Fitting a nanobody to a pyrimidine dimer DNA glycosylase

The site on this pyrimidine dimer DNA glycosylase posed a problem of mixed chemistry. Aromatic and aliphatic side chains lay among charged groups and stretches of loop backbone, so a binder had to cover greasy surface without depriving polar atoms of partners. All structures and outcomes here came from computational prediction, and none was confirmed by experiment.

Target sequence: MTRINVIPVEELSDQHLIAEYRELPRALKWKGLDISNAPDKYCLGVGHIKWGRKHWVFCFNRYKELVKEMEYRGFNPLFKEPPLDGINTDSYGYYIATPEDYKLNIKRIKERYLMKPDWYRWTKRVKPDYLKGI

Starting nanobody sequence: QVQLQESGGGLVQPGGSLRLSCAASGRLSGSYIASWFRQAPGKEREFVAVAIFSADSTFYADSVQGRFTVSRDDAKNTVYLQMNSLKPEDTAVYYCAINERPTRYEQKEYWGQGTQVTVSA

Predicted starting complex, target first:
Amino acid sequence: MTRINVIPVEELSDQHLIAEYRELPRALKWKGLDISNAPDKYCLGVGHIKWGRKHWVFCFNRYKELVKEMEYRGFNPLFKEPPLDGINTDSYGYYIATPEDYKLNIKRIKERYLMKPDWYRWTKRVKPDYLKGI
Amino acid sequence: QVQLQESGGGLVQPGGSLRLSCAASGRLSGSYIASWFRQAPGKEREFVAVAIFSADSTFYADSVQGRFTVSRDDAKNTVYLQMNSLKPEDTAVYYCAINERPTRYEQKEYWGQGTQVTVSA
Repeated sequence: MTRINVIPVEELSDQHLIAEYRELPRALKWKGLDISNAPDKYCLGVGHIKWGRKHWVFCFNRYKELVKEMEYRGFNPLFKEPPLDGINTDSYGYYIATPEDYKLNIKRIKERYLMKPDWYRWTKRVKPDYLKGI
Repeated sequence: QVQLQESGGGLVQPGGSLRLSCAASGRLSGSYIASWFRQAPGKEREFVAVAIFSADSTFYADSVQGRFTVSRDDAKNTVYLQMNSLKPEDTAVYYCAINERPTRYEQKEYWGQGTQVTVSA
């Protein structure tokens, strides 16, 4: 499961949207955690959460986008503000996703979709084109 | 293309105040993120402040908390950094950056060229 996506929140299945909402706070609870070796580039697997901690402005904004999208779909997220345990003054915290980052994220989404394609839903949204005909 | 123009820097005595301006040449989306950074000679550029206007949230580096304030004037397409109780340690070139998402798949980042702030007796 990808804990932090970079694709638009509107493209997430209901399941991936809710999963990211639950998992993203792990990147925002970083006060006192060492991020000195955190990756500069979006990655999956080892370093994924450290990448998120280094890019806390991206993650903070992402969490607010997830809440807004969940509300649009008629879900009622219990927490509307991300937990934030201070800021790392050594990090500017923003991130610009690249075309390669989108490709990496979409590849993982396709892999998970193909494991159980009929389970995923897009309430009030359209399934993205990259998941059609696969 | 949006260009950012910074102004308001200069020489000031310790304890003084300055207001930096970051004027955008074009209309920004209403959901942009504005950041301020600074770089002293021989040092890495460091985070000063960020305003996430879509979330009505602002955050400051510990070294400036309580002394600096970010605001905006949407009618003028301008972001401000009010700097009070200035210290010699605040001497640096100050940069503004604006991040916006004009479309779902497009992110834009704009940087100013910097304005010098010097705090000395």

Residues are numbered sequentially along each chain, not by an antibody scheme. Each candidate was built on the best design so far and compared with it.

The first candidate put isoleucine in place of the binder's Ala55, in CDR2, and phenylalanine in place of Tyr105, in CDR3. Ala55 had touched the target's Phe60 and Lys64, while Tyr105 lay against its Pro8 and hydrogen-bonded to its Glu11. Modeling suggested that the binder lost much of its affinity. No reliable pose emerged, so added bulk and the missing hydroxyl both remained suspects.

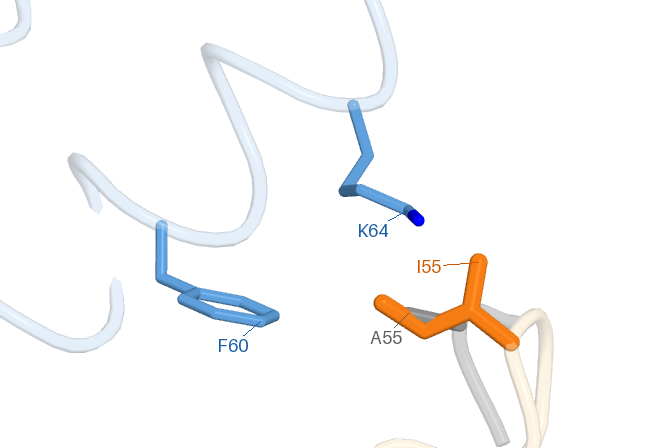
Isoleucine in place of Ala55, overlaid on the earlier pose near the target's Phe60 and Lys64, with the old side chain gray, the new one orange and target residues blue. The close-ups each come from a single predicted structure, whose polar contacts are dashed; a bond that most other predictions lack is treated as absent in the text.

Next came proline in place of Arg104 and methionine in place of Glu109, both in CDR3. The arginine had grazed the target's Pro8 and Glu10, and the glutamate had rested on its Ile96. There was reason to expect stronger binding, and both replacements were kept. Met109 reached the target's Tyr94 as well as Ile96, while Pro104 made only light contact and the binder's Gln107 lost its hydrogen bond to Tyr94. Methionine plausibly suited this greasy patch better than a carboxylate, though proline may also have helped by stiffening the loop.

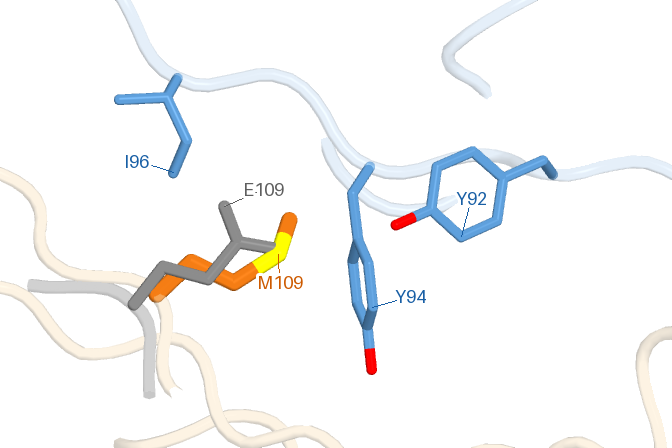
Methionine in place of Glu109, with the target's Tyr92, Tyr94 and Ile96.

Serine was then tried in place of the binder's Tyr105, which now touched the target's Pro8, Glu11 and Tyr102. The result was predicted to be a far weaker binder. Ser105 merely brushed Pro8 and Tyr102 and made no hydrogen bond to Glu11. A hydroxyl was apparently of little use without the ring that carried it within reach.

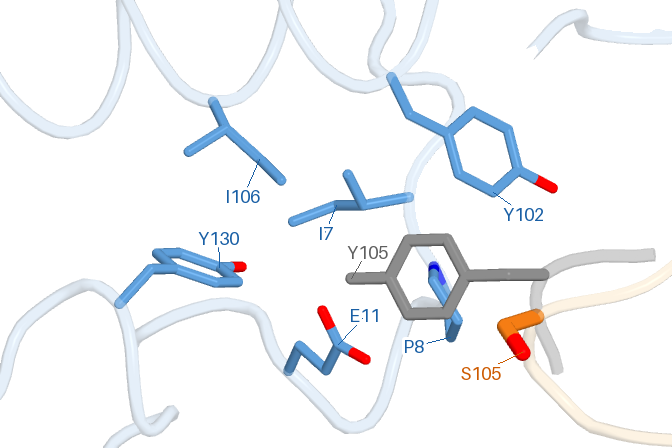
Serine in place of Tyr105, with the target's Pro8, Glu11 and Tyr102.

Another candidate combined leucine in place of that same tyrosine with methionine in place of Ala34, a CDR1 residue without lasting target contact. This variant was predicted to bind much less strongly, and it could not be positioned with confidence. Leucine cannot hydrogen-bond to the target's Glu11, a possible cause, although the methionine's share was not separated.

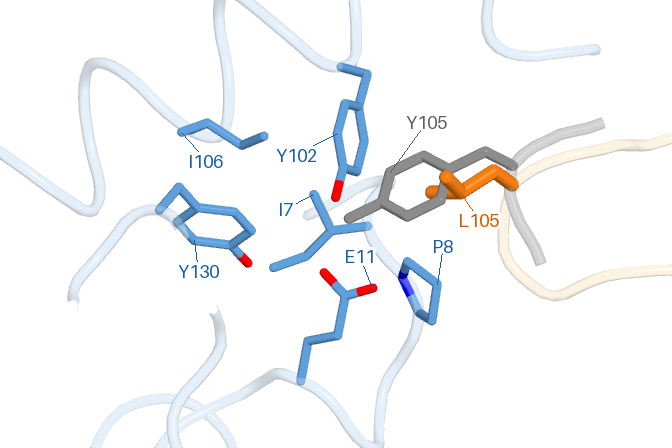
Leucine in place of Tyr105, with the target's Pro8, Glu11 and Tyr102.

Methionine in place of Ala34 was also paired with methionine in place of its neighbor Ile33, which touched the target's Val57, Asn61 and Tyr94. Together they shifted predicted binding unfavorably. Met33 lost Asn61, Met34 stayed out of contact, and the binder's Phe47 gained the target's Tyr92. Branched isoleucine may have fitted more snugly, or the larger residue at 34 may have disturbed the loop.

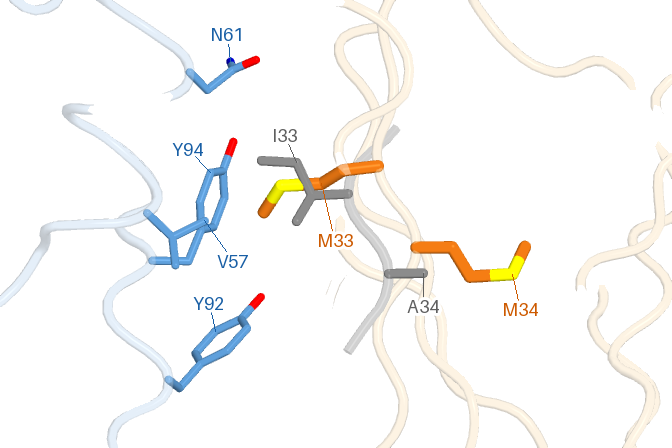
Methionines in place of Ile33 and Ala34, with the target's Val57, Asn61 and Tyr94.

Lysine in place of the CDR3 residue Arg101, which skimmed the target's Phe58 and Tyr102, came together with phenylalanine in place of Tyr105, the partner of the target's Glu11. Modeling suggested a large loss of affinity. Phe105 still lay against Pro8 and Glu11 but lost the hydrogen bond and the contact with Tyr102, while Lys101 only grazed the target's Glu65. This hinted that a ring alone was insufficient, though the lysine could have contributed.

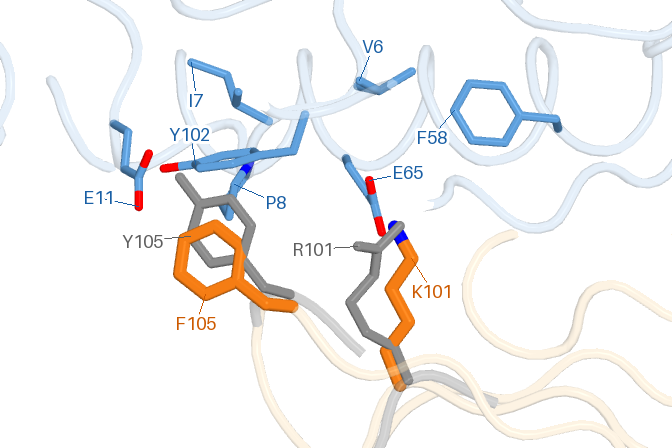
Phenylalanine in place of Tyr105 and lysine in place of Arg101, with the target's Pro8, Glu11, Phe58, Glu65 and Tyr102.

Arginine was placed alone at the binder's Ser35, a CDR1 residue that did not steadily touch the target. There was reason to expect much weaker binding. No trustworthy complex was obtained, so contacts offered no explanation, but a long, charged side chain may have found no room there.

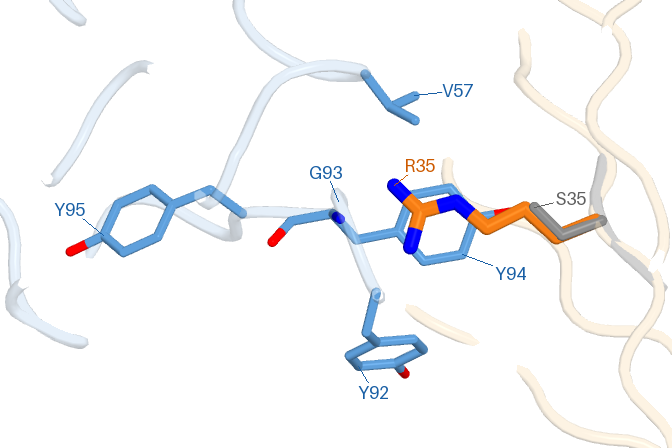
Arginine in place of Ser35, overlaid on the earlier pose near the target's Val57, Tyr92 and Tyr94.

Alanines then went in place of Asn99 and Thr103 in CDR3. The asparagine had only brushed the target's Ile96, and the threonine had no regular contact. With these replacements the nanobody became a tighter binder in the prediction, and both were carried forward. Ala99 met the target's Tyr94, Ala103 remained out of contact, and the binder's Gln107 gained a hydrogen bond to the backbone of the target's Ala97. The loop may have settled differently, but neither alanine could be credited alone.

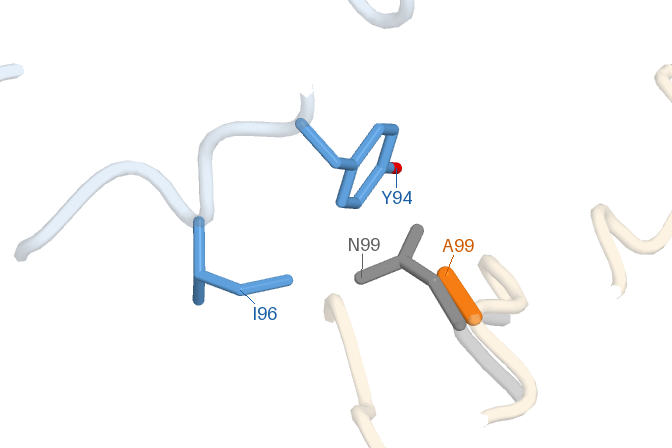
Alanine in place of Asn99, with the target's Tyr94 and Ile96.

In CDR2, alanine was tried in place of Ser57 and leucine in place of Phe59. Both old residues touched the target's Phe60, and Phe59 also reached its Trp56, Leu84 and Ile87. The variant was predicted to bind less strongly. Ala57 fell out of contact, Leu59 retained only Trp56 and Leu84, and the binder's Val50 lost the target's Val57. The smaller side chains seemed to leave this hydrophobic patch underfilled.

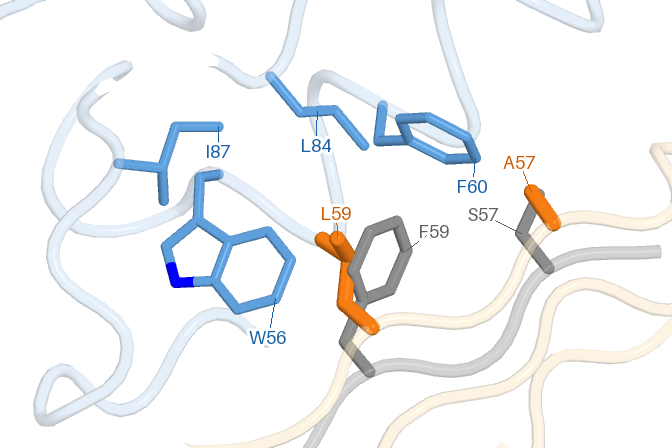
Leucine in place of Phe59 and alanine in place of Ser57, with the target's Trp56, Phe60, Leu84 and Ile87.

The next candidate had isoleucine in place of Val50, a CDR2 residue against the target's Val57, and asparagine in place of Tyr105, which by then also reached the target's Ile7. The pair shifted predicted binding sharply for the worse, leaving no dependable pose. Asparagine can donate hydrogen bonds but probably lacked tyrosine's reach and broad face; the isoleucine's effect remained unknown.

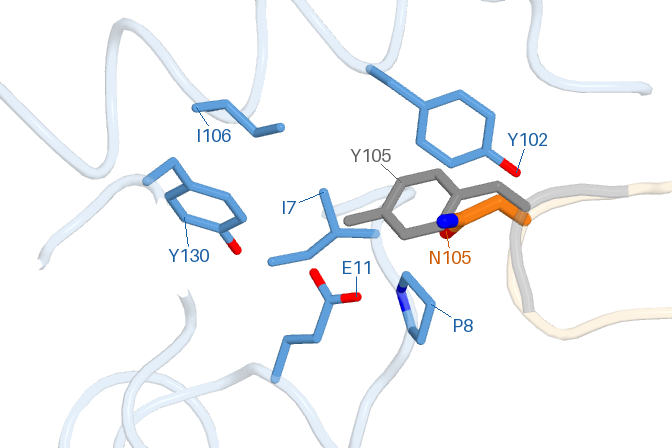
Asparagine in place of Tyr105, with the target's Ile7, Pro8, Glu11 and Tyr102.

Tyrosines were introduced in place of both Val50 and the CDR3 residue Gln107. Val50 touched the target's Val57, while Gln107 lay on its Ile96 and hydrogen-bonded to Tyr102 and the backbone of Tyr95 and Ala97. Modeling suggested that affinity fell steeply. Yet Tyr50 added contacts with the target's Trp56 and Tyr94 and a hydrogen bond to the Gly93 backbone. Tyr107 touched Phe58, Ile96, Ala97 and Tyr102 but made none of glutamine's hydrogen bonds. Broader contact perhaps could not repay that loss, or either ring may have crowded the interface.

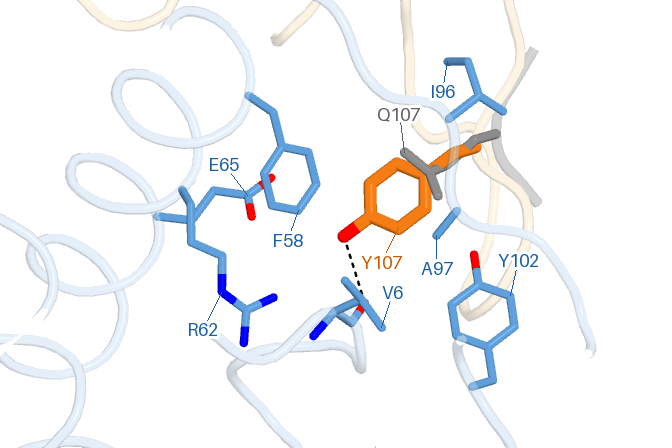
Tyrosine in place of Gln107, with the target's Phe58, Ile96, Ala97 and Tyr102.

Aspartate was then tried alone in place of the binder's Ala99, which rested on the target's Tyr94. There was reason to expect stronger binding, and the aspartate joined the best design so far. Asp99 touched the target's Ile96 instead, with no salt bridge or hydrogen bond to the target. The contacts did not explain the gain.

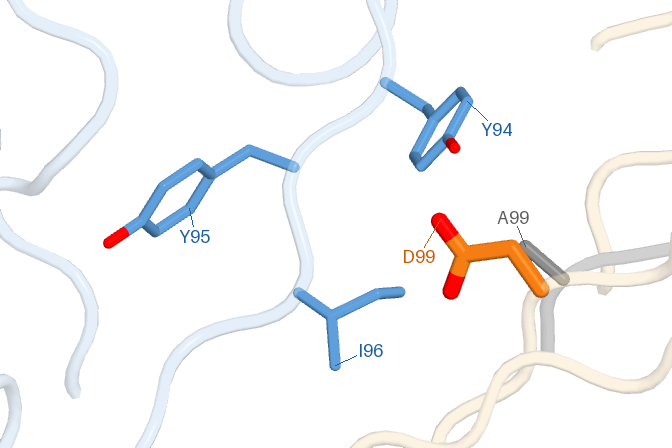
Aspartate in place of Ala99, with the target's Tyr94 and Ile96.

Valine went in place of the binder's Gln107, which still lay on the target's Ile96 and hydrogen-bonded to the backbone of Tyr95 and Ala97. The nanobody became a much weaker binder in the model. Val107 kept Ile96 but lost the hydrogen bonds, and the binder's Asp99 slipped off Ile96. A new hydrogen bond from the binder's Asp62 to the target's Thr89 did not compensate. As with tyrosine, the likely problem was the absence of an amide to pair with the target's backbone.

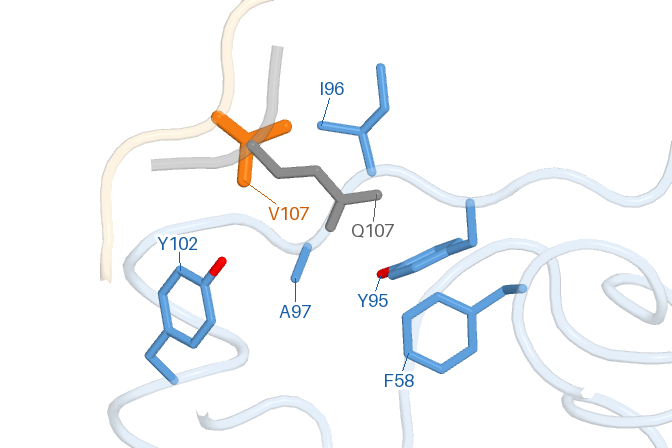
Valine in place of Gln107, with the target's Tyr95, Ile96 and Ala97.

Tyrosine in place of Phe59 was combined with lysine in place of Arg101. Phe59 spanned the target's Trp56, Phe60, Leu84 and Ile87, and Arg101 now hydrogen-bonded to its Tyr102 despite lying near the positive Arg62. This variant was expected to bind far less strongly. Tyr59 lost Phe60 and Ile87, and the binder's Asp99 left Ile96. Lys101, still near Arg62, traded the hydrogen bond for a salt bridge with the target's Glu65. An unwelcome hydroxyl in the greasy patch or the missing guanidinium could each have been responsible.

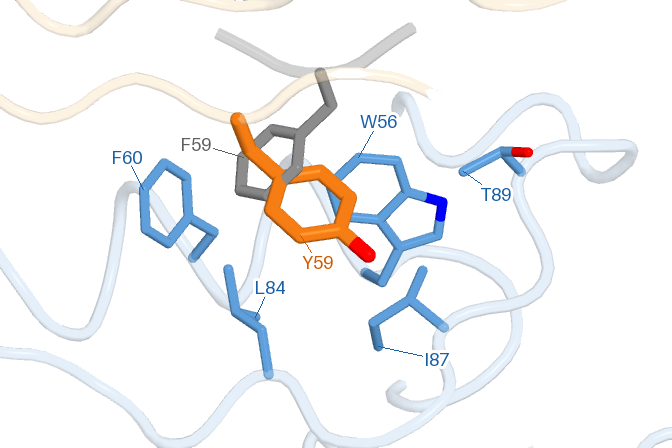
Tyrosine in place of Phe59, with the target's Trp56, Phe60, Leu84 and Ile87.

Another candidate put phenylalanine in place of Arg101 and leucine in place of Tyr105. The old residues hydrogen-bonded to the target's Tyr102 and Glu11, respectively, and Tyr105 also touched Ile7, Pro8, Tyr102 and Ile106. The replacements shifted predicted binding heavily downward, and the model found no convincing placement. Neither new side chain could form those hydrogen bonds, which may have cost CDR3 its anchoring.

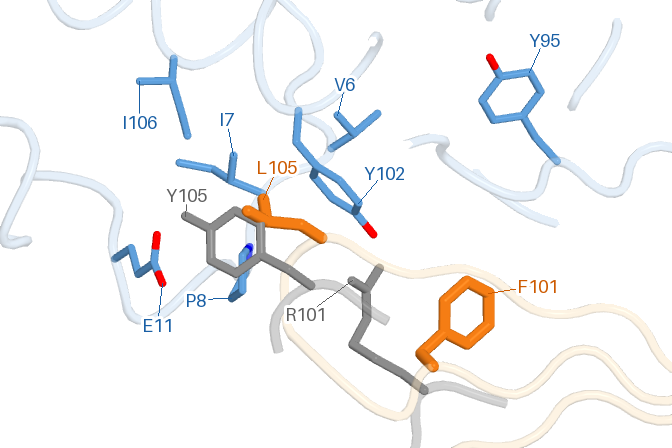
Leucine in place of Tyr105 and phenylalanine in place of Arg101, overlaid on the earlier pose near the target's Pro8, Glu11 and Tyr102.

Isoleucine in place of Phe59, on the patch around the target's Trp56, was paired with threonine in place of Asp99, beside the target's Ile96. Modeling suggested a large drop in affinity. Ile59 lost the target's Ile87, and Thr99 moved to Tyr94. Elsewhere, the binder's Ile33 lost Val57, Tyr105 lost Ile7, and Gln107 lost its bond to the Tyr95 backbone. Such scattered losses suggested a shift across the interface, which either replacement might have caused.

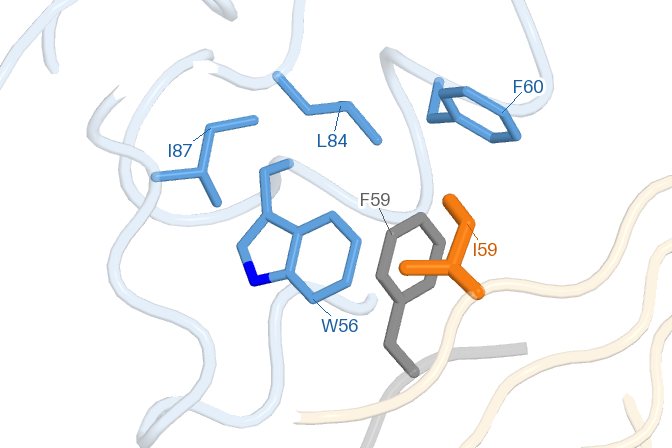
Isoleucine in place of Phe59, with the target's Trp56, Phe60, Leu84 and Ile87.

The best design overall carried aspartate in place of Asn99, alanine in place of Thr103, proline in place of Arg104 and methionine in place of Glu109, all in CDR3. It was predicted to bind far better than the starting nanobody, with a confidently modeled interface.

Final sequence: QVQLQESGGGLVQPGGSLRLSCAASGRLSGSYIASWFRQAPGKEREFVAVAIFSADSTFYADSVQGRFTVSRDDAKNTVYLQMNSLKPEDTAVYYCAIDERPAPYEQKMYWGQGTQVTVSA

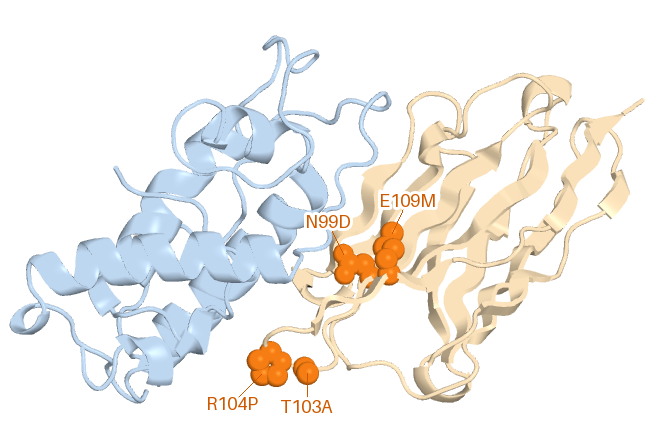
The final complex, with the target pale blue, the binder pale orange and the side chains that differ from the start as orange spheres.

For this target, the predictions favored tyrosine at binder position 105, with its ring against the target's Ile7, Pro8, Tyr102 and Ile106 and a hydrogen bond to Glu11. They favored glutamine at 107, pairing with the backbone of the target's Tyr95 and Ala97. Both positions were supported by single replacements. Evidence from paired replacements pointed to phenylalanine at 59 across the target's Trp56, Phe60, Leu84 and Ile87, methionine at 109 on Tyr94 and Ile96, arginine at 101 bonded to Tyr102, and compact, branched side chains at 33 and 50 against Val57. Aspartate was preferred to alanine at 99, for unclear reasons. The predictions argued against arginine at 35, against shrinking Phe59 or giving it a hydroxyl, and above all against giving up the hydrogen bonds of Tyr105 and Gln107, even for side chains that still touched the target.